Q: The target is an SRPBCC domain-containing protein from Paenibacillaceae.

Its sequence is: MDVGQQYITSEGVSGEIRVVNQYQNIRLTWKNENWVKSSTLQIRTISNGSDKTTLSFHQENLPDINVREEMKMRWEETLNSLRTFI

The starting nanobody, numbered sequentially like the target, is: QVQLVQSGGGLVQAGGSLRLSCAASVRISSFHFLGWYRQAPGKQRELVADILFELLEIYADSGKGRFTISRDNAKNTVYLQMNRLKPEDTAVYYCHAASLGRRDYEAWGQGTQVTVSS

The two are predicted to dock like this:
């Protein structure tokens, strides 16, 4: 995954990879088809002591508060799924 | 040491289909990034499809609508289904896995040649 790589998902989300720190964080733009502007999503690691590492999803420049709540719920579901894989 | 072992590939006529497989030596639910890249002669390696964080499936424009990535956690295997293949899809295909915060979890498969004849 390289900086500048453009992507599109099966749901029609489009964006571009902006930062890749392969073991610590990734930043990308994220735009649903009906949005006027792209948002920015950053995913990074957080150390919780004792060898545990968790992820933080931070998304900015979202169109409104309802979309913010939808994306928050989606990322919380993603985090819950990932917590079970190790 | 994570190992990724690829299978599938080969020679196919334009319009045909192939399914690539990649089996991991650890549970694939351990990976934050699990997907496929390709490299044609004289070109840089490029993304084909990736499953981010077990939920987000992303595809490069070149394969949108034709390629589908999937996973089988019970078999520790990720797949790339490639339909309606074109000569431009000719390349060596690599599976790739990685996780943020786990440098020891990054691995590449050995590569699988896909050749699409007209």
């Amino acid at each position: 995954m390289d900086v500048g790589q453009q992507y599109i998902t099966s749901e029609g989300v489009s964006g571009e990879i902006r930062v890749v720190n392969q073991y610590q964080n990734i930043r990308l733009t994220w735009k649903n088809e009906n949005w006027v502007k792209s948002s920015t999503l950053q995913i990074r690691t957080i150390s919780n002591g004792s060898d545990k590492t968790t992820l933080s999803f931070h998304q900015e420049n979202l169109p409104d508060i309802n979309v913010r709540e939808e994306m928050k719920m989606r990322w919380e579901e993603t985090l819950n799924s990932l917590r079970t894989f190790i | 040491q994570v190992q990724l072992v690829q299978s599938g590939g080969g020679l196919v006529q334009a319009g045909g289909s192939l399914r690539l497989s990649c089996a991991a030596s650890v549970r694939i639910s351990s990976f934050h990034f699990l997907g496929w890249y390709r490299q044609a002669p004289g070109k840089q390696r490029e993304l084909v499809a990736d499953i981010l964080f077990e939920l987000l499936e992303i595809y490069a424009d070149s394969g949108k609508g034709r390629f589908t990535i999937s996973r089988d956690n019970a078999k520790n295997t990720v797949y790339l289904q490639m339909n309606r293949l074109k000569p431009e899809d000719t390349a060596v295909y690599y599976c790739h896995a990685a996780s943020l915060g786990r440098r020891d979890y990054e691995a590449w498969g050995q590569g699988t040649q896909v050749t699409v004849s007209s």

A: All structures and effects here are computed, not measured by experiment.

Q: What does H32D/F53L, in the binder's CDR1 and CDR2, do to complex formation?

A: The starting design has no dependable placement on the target, so neither original residue has known partners. Complex formation is predicted to be disfavoured. The variant is not reliably placed either, so contacts cannot explain the drop.

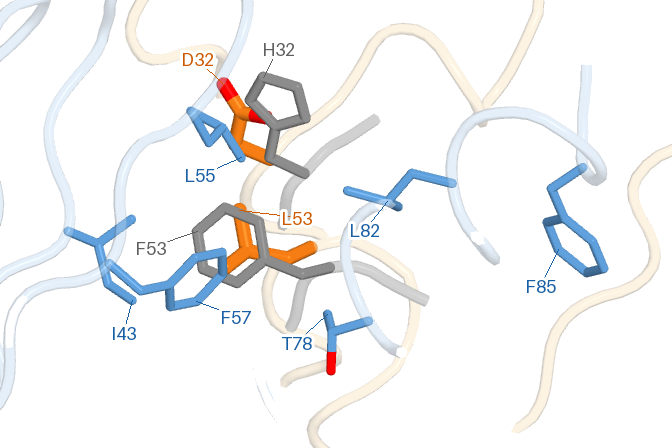
H32D/F53L near target I43, L55, F57 and L82, with old side chains in gray, new ones in orange and target residues in blue. Only one of the repeated predictions is pictured each time, with dashes for its possible hydrogen bonds; the text follows the consensus of the predictions, so the two can differ.

Q: D50Y/L56Y changes two CDR2 residues with no established contacts. Should it bind better or worse than the starting design?

A: Worse; predicted binding drops. Two tyrosines add aromatic surface, but no settled binding mode emerges to show where it goes.

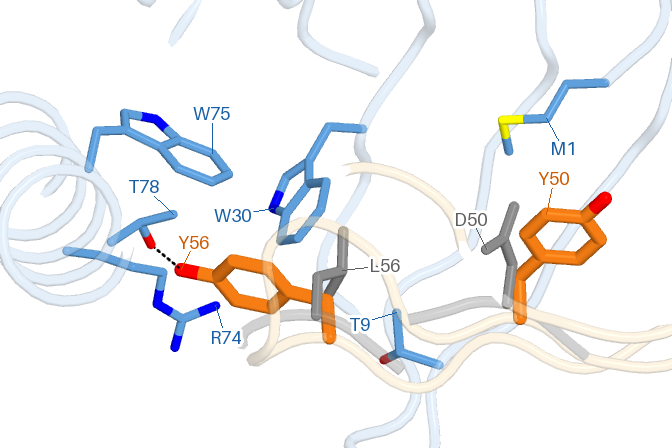
D50Y/L56Y with target M1, W30, R74 and W75.

Q: S30Y/H96S/L100V/R103K alters CDR1 and CDR3, again at positions without assigned partners. Keep or toss?

A: Toss; binding is expected to worsen. The docking stays uncertain, and the four effects cannot be separated.

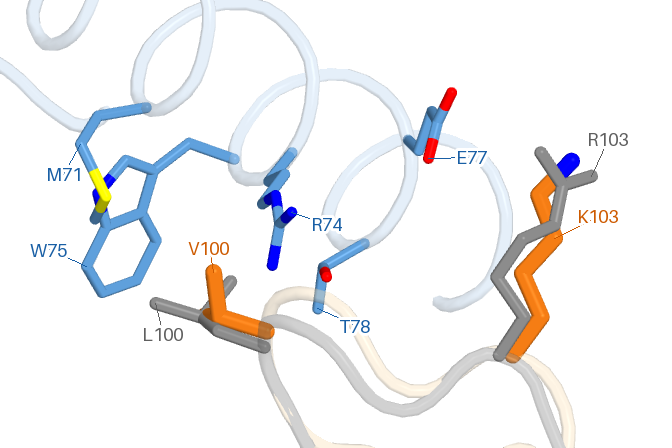
L100V/R103K near target M71, R74 and W75, with the old binder laid onto the new pose.

Q: Is D50W/F53H, at two CDR2 positions whose contacts are unknown, a stronger binder?

A: No, it is predicted to be weaker. Position 50 trades a charge for a large ring and position 53 becomes more polar, but the geometry is too doubtful to blame either.

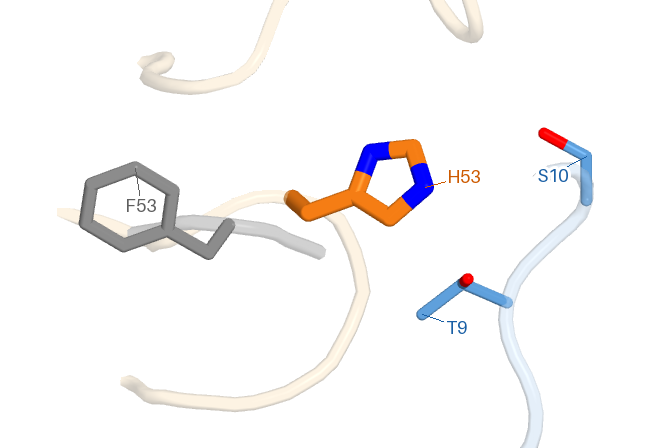
F53H near target T9 and S10, with the old binder laid onto the new pose.

Q: S29R/F33W/L52F/L100I touches all three CDRs, at residues with no defined neighbours on the target. How does the complex respond?

A: Complex formation is predicted to be about the same. The larger side chains at 29, 33 and 52 bring no trustworthy pose, and the starting design stays.

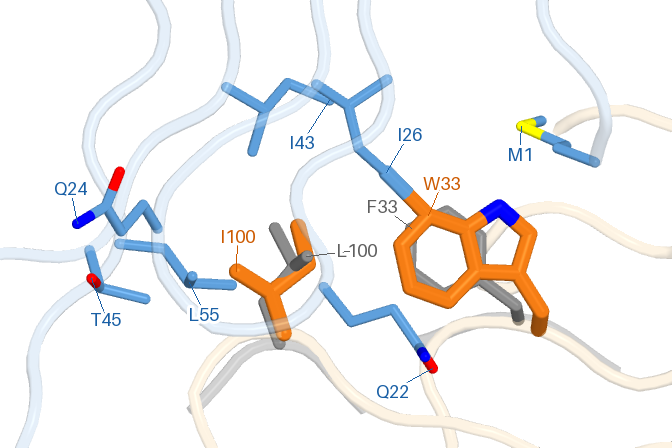
F33W/L100I with target M1, I26, I43 and L55.

Q: H32D/R103Y replaces a CDR1 histidine and a CDR3 arginine, neither with an identified partner. Better or worse?

A: Neither; modelled binding is about the same. The binder becomes more negative, its placement remains unresolved, and nothing is carried forward.

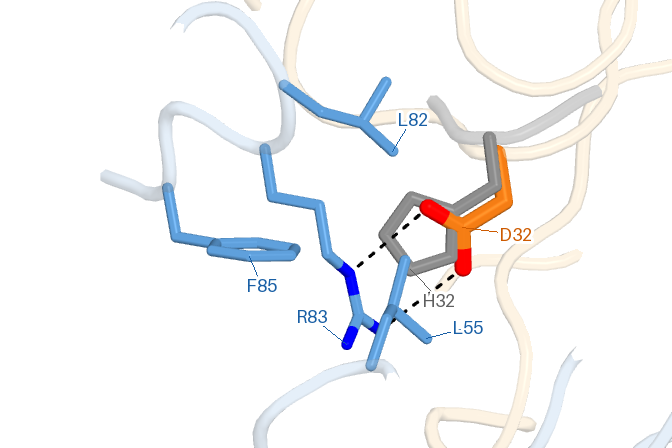
H32D with target L55, L82, R83 and F85.

Q: F53R/Y59E puts charges in place of two CDR2 rings whose contacts are undetermined. Is it worth keeping?

A: No; predicted binding worsens. Losing aromatic surface could be the cost, though there is no credible interface to check that against.

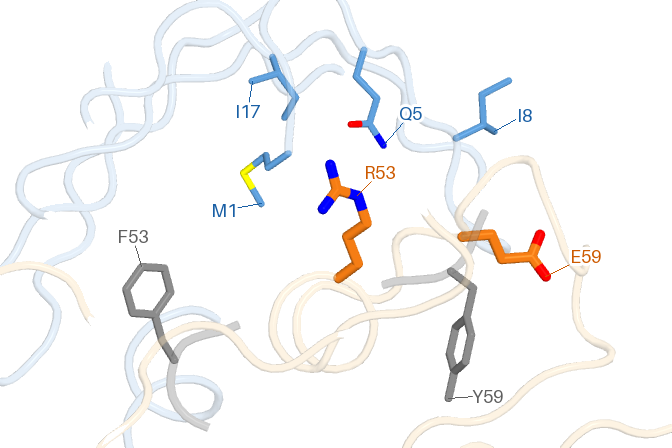
F53R/Y59E near target M1, Q5, I8 and I17, with the old binder laid onto the new pose.

Q: E57N/L100V removes a CDR2 charge and shortens a CDR3 side chain, both without known contacts. Is it stronger?

A: No, the prediction is weaker binding. The nanobody still finds no definite position, leaving the cause open.

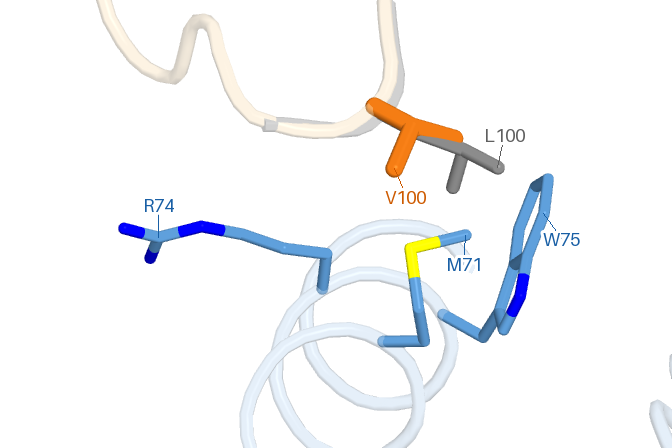
L100V near target M71, R74 and W75, with the old binder laid onto the new pose.

Q: What is the outlook for L56E/Y59N/R102F/R103K, in CDR2 and CDR3, where the old residues have no mapped partners?

A: Complex formation is predicted to be disfavoured. CDR2 becomes more polar, but the arrangement is too uncertain to tie the loss to that.

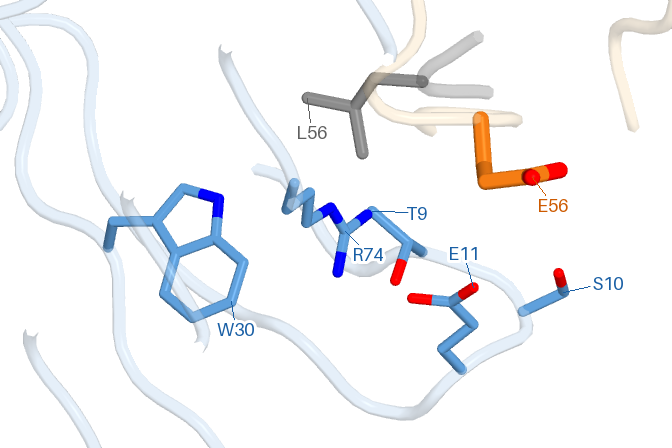
L56E with target T9, S10, W30 and R74.

Q: L56F/I58M exchanges two hydrophobic CDR2 residues, also without mapped partners. Would it bind better or worse?

A: Better; predicted binding improves, and this becomes the best design so far. A well-defined pose appears, with binder F56 against target W30 and W75, and binder M58 against target Y7. A phenyl ring plausibly suits those tryptophans, though the two substitutions share the credit. The earlier tyrosine at 56 came with D50Y, so it offers no clean comparison.

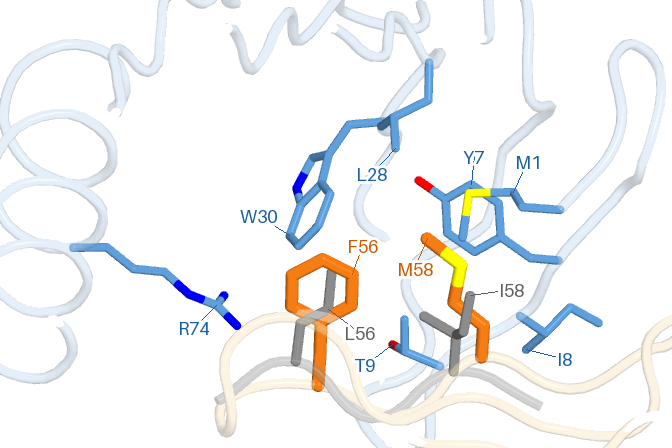
L56F/I58M with target Y7, T9, W30 and R74.

Q: Next is L52W/L55V, in CDR2. Binder L52 rests against target M1, and binder L55 against target T78. Keep or toss?

A: Keep both; binding is expected to improve. W52 retains target M1 and adds I17, L28 and I43, while V55 only grazes T78. Binder F56 also picks up target R74. The broad indole probably fills hydrophobic space that leucine cannot, although the valine may contribute too.

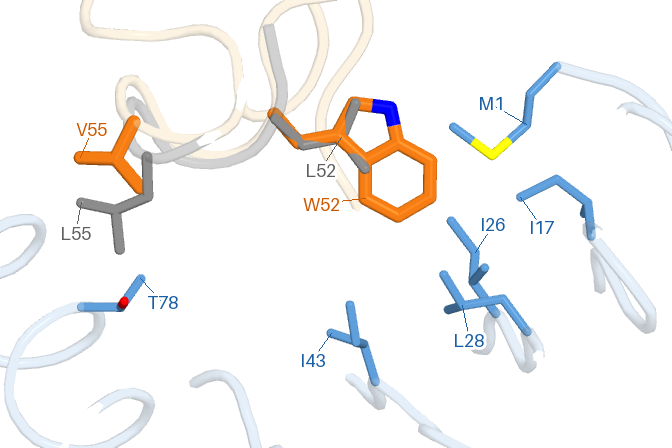
L52W/L55V with target M1, I17, L28, I43 and T78.

Q: Consider W52Y/V55S/M58Y/R103A. Binder W52 has those four hydrophobic partners and M58 lies on target Y7, while V55 and R103 just brush target T78 and Q22, respectively. Is the variant stronger?

A: No, it is predicted to be far weaker, and the defined pose is lost. A smaller, more polar ring at 52 may fill the hydrophobic patch poorly, but three other changes accompany it.

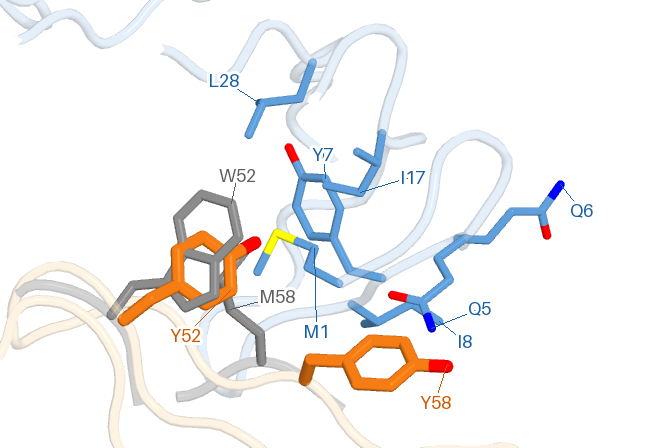
W52Y/M58Y with target M1, Y7, I17 and L28.

Q: Now Y59F/L100F/Y105L/E106D. In CDR2, Y59 forms a backbone-to-backbone hydrogen bond with target I8. In CDR3, L100 contacts target Y23, Q24, I26, I43 and L55; Y105 has no steady partner; and E106 leans on and hydrogen-bonds to target Y23. What happens to complex formation?

A: It is predicted to be favoured, and all four carry forward. F100 keeps the leucine's partners and adds target N25 and T45. D106 holds on to Y23 and gains a hydrogen bond to Q22. F59 preserves the backbone bond, and L105 stays clear of the target. Elsewhere, binder H32 reaches target L82, and binder W52 reaches target I26. Fuller packing at 100 and the extra hydrogen bond are likely contributors, neither isolated.

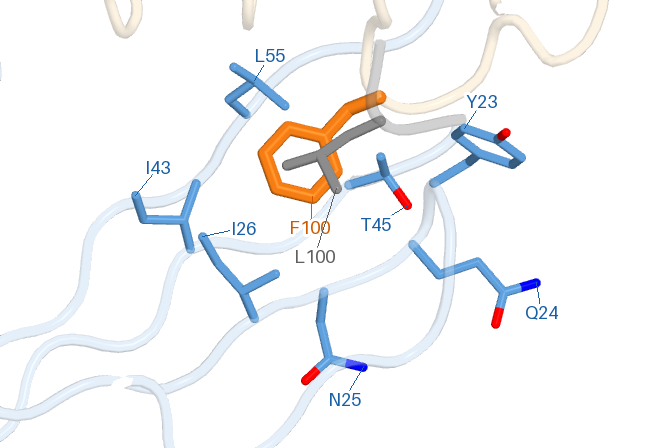
L100F with target Y23, N25, I26, I43, T45 and L55.

Q: S29G/S30T/E54N/M58I spans CDR1 and CDR2. Binder S29 touches target F85 and M58 touches target Y7, while S30 and E54 make no lasting contact. Better or worse than the best design so far?

A: Better; modelled binding improves, and all four are retained. G29 hardly reaches target F85, but N54 now lies against it. I58, the original residue restored, covers target Y7 and T9, and T30 remains unengaged. Binder W52 gains target Y7 and loses I26. Neutral asparagine may sit beside the phenyl ring more comfortably than glutamate, and branched isoleucine may fit the strand more closely.

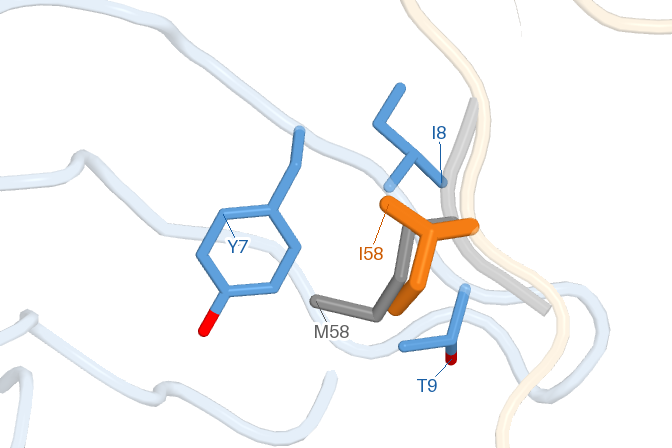
M58I with target Y7, I8 and T9.

Q: Take F59Y/S99V. Binder F59 has its backbone bond to target I8 and now also lies against S10; S99, in CDR3, skims target Y23. Does the pair stay or go?

A: It goes; predicted binding worsens. Y59 keeps the backbone bond but loses the S10 contact, and V99 has no consistent partner. The added hydroxyl may sit less well there, or the branched valine may disturb CDR3.

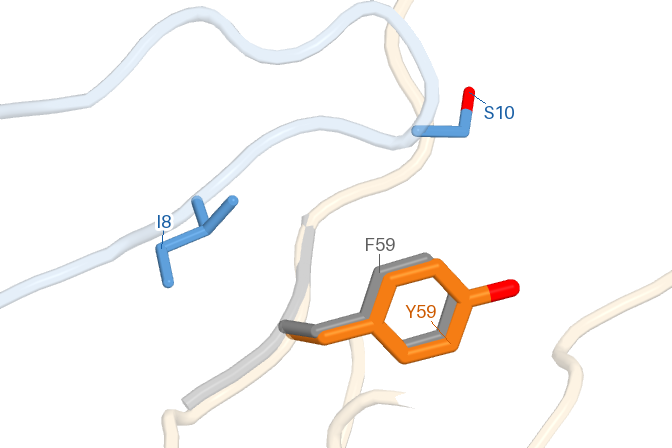
F59Y with target I8 and S10.

Q: Then comes T30W/F53Q/F56H/I58H. Binder T30 has no regular partner. F53 nestles among target I43, L55, F57, T78 and L82; F56 meets W30, R74 and W75; and I58 covers Y7 and T9. Is this a stronger binder?

A: No, far weaker by prediction, and it no longer docks in a dependable way. Three hydrophobic CDR2 contacts turn polar at once, which probably costs packing and leaves polar groups facing oily surfaces. The share of each, and of W30 on the binder, is unknown.

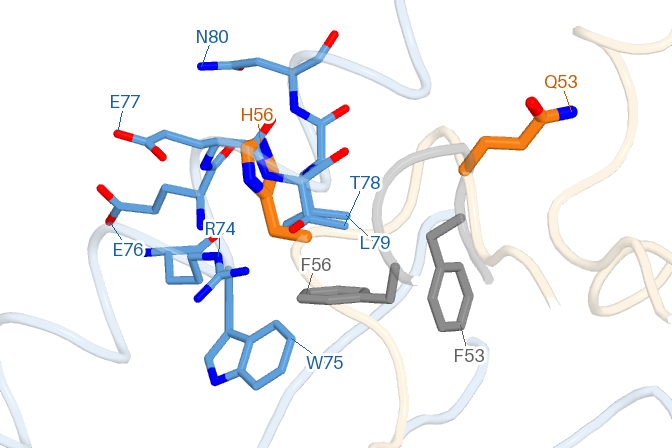
F53Q/F56H near target R74, W75 and T78, with the variant laid onto the earlier design's pose.

Q: Predict the effect of F33N/F100R. Binder F33, in CDR1, contacts target M1 and I26, while F100 spans target Y23 through I26, plus I43, T45 and L55.

A: Complex formation is predicted to be strongly disfavoured. N33 scarcely reaches M1. R100 hydrogen-bonds to the backbone of target N21 but packs only against I26 and L55, and binder G101 loses its backbone bond with target Y23. One new polar bond apparently cannot make up for the coverage of two rings.

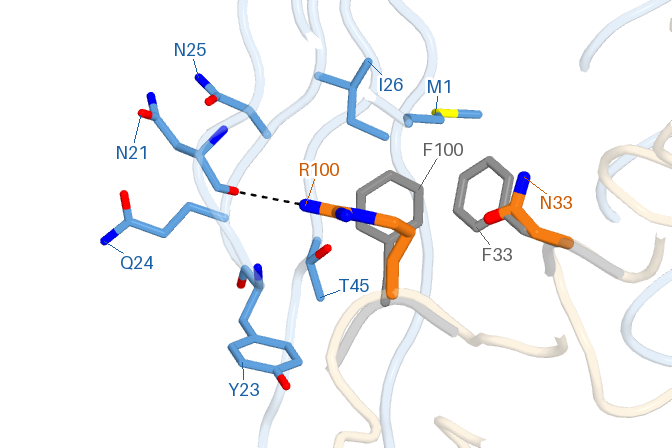
F33N/F100R with target M1, N21, Y23 and I26.

Q: In R27S/F59L/F100Y/R103T, binder R27 of CDR1 only grazes target F85, F59 engages I8 and S10, F100 fills its broad site, and R103 rests on Y23. Does it bind better or worse?

A: Worse; predicted binding drops, and the pose shifts. S27 still grazes F85, L59 gives up the I8 bond and just brushes target Q5 and Q6, Y100 retains only Y23 and T45, and T103 disengages. Binder W52 and F53 gain target I26, and F56 gains Y7. However, binder F33 and framework Y37 lose target M1, and framework L47 loses Q5. The hydroxyl at 100 may suit that partly hydrophobic site poorly, but the shift makes blame hard to assign.

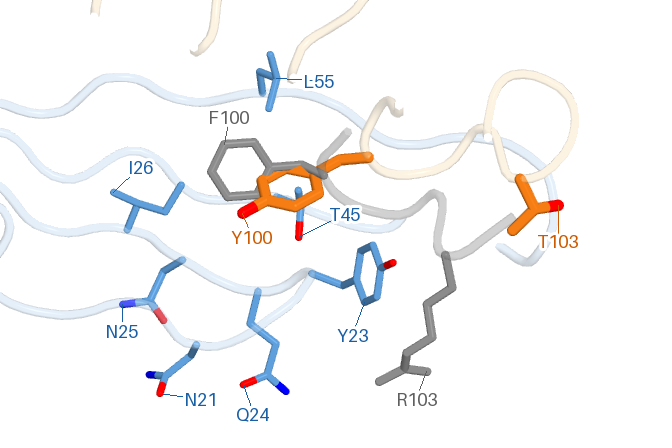
F100Y/R103T with target Y23, I26, T45 and L55.

Q: F33L/F100S replaces the ring on target M1 and I26 and the ring in the site around target Y23, I43 and L55. Keep or toss?

A: Toss; binding is expected to be much worse. L33 keeps only M1. S100 touches and hydrogen-bonds to target T45 alone, and binder G101 again loses its backbone bond with target Y23. Serine likely leaves the site underfilled. Both large losses involving position 100 also replace F33, so either ring or both could matter.

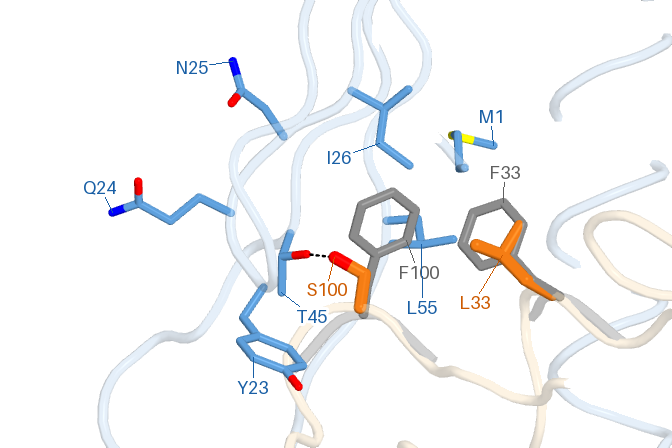
F33L/F100S with target M1, Y23, I26 and T45.

Q: Which design comes out best overall?

A: The one reached with S29G/S30T/E54N/M58I, predicted to bind far better than the start and with a confidently modelled interface. Relative to the start, it carries S29G/S30T/L52W/E54N/L55V/L56F/Y59F/L100F/Y105L/E106D.

Its sequence is: QVQLVQSGGGLVQAGGSLRLSCAASVRIGTFHFLGWYRQAPGKQRELVADIWFNVFEIFADSGKGRFTISRDNAKNTVYLQMNRLKPEDTAVYYCHAASFGRRDLDAWGQGTQVTVSS

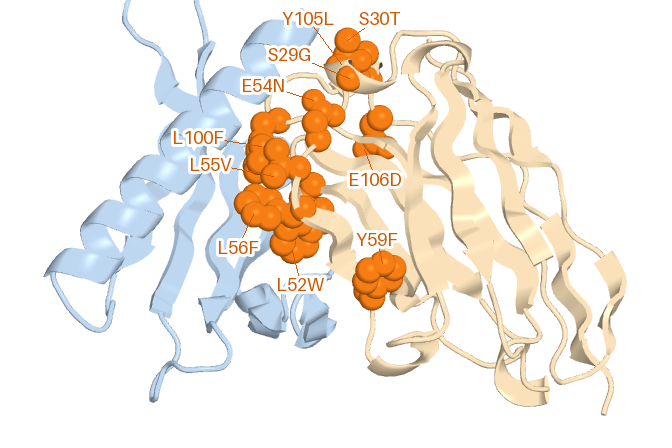
The whole final complex, with the target in pale blue, the binder in pale orange and side chains that differ from the start as orange spheres.

Q: What does this target want from a binder?

A: The predictions favour large hydrophobic side chains across its strands and neighbouring helix. In CDR2, that means W52 against target M1, Y7, I17 and L28; F53 among target I43, L55, F57, T78 and L82; F56 beside target W30, R74 and W75; and I58 over target Y7 and T9. Binder F100 covers target Y23 through I26, I43, T45 and L55, and binder F33 adds target M1 and I26.

Hydrogen bonds appear to align this packing. The backbones of binder E57, F59 and G101 pair with target S10, I8 and Y23, respectively. Binder Y37 bonds to the backbone of target M1, and binder D106 to target Q22 and Y23, where a short acidic side chain seems to fit. Neutral N54 sits beside target F85.

The predictions argue against smaller, polar or charged replacements for the rings at binder positions 33, 52, 53, 56 and 100, and they lean toward phenylalanine over tyrosine at 59 and 100. Every variant combines substitutions, so these single-position preferences remain inferences.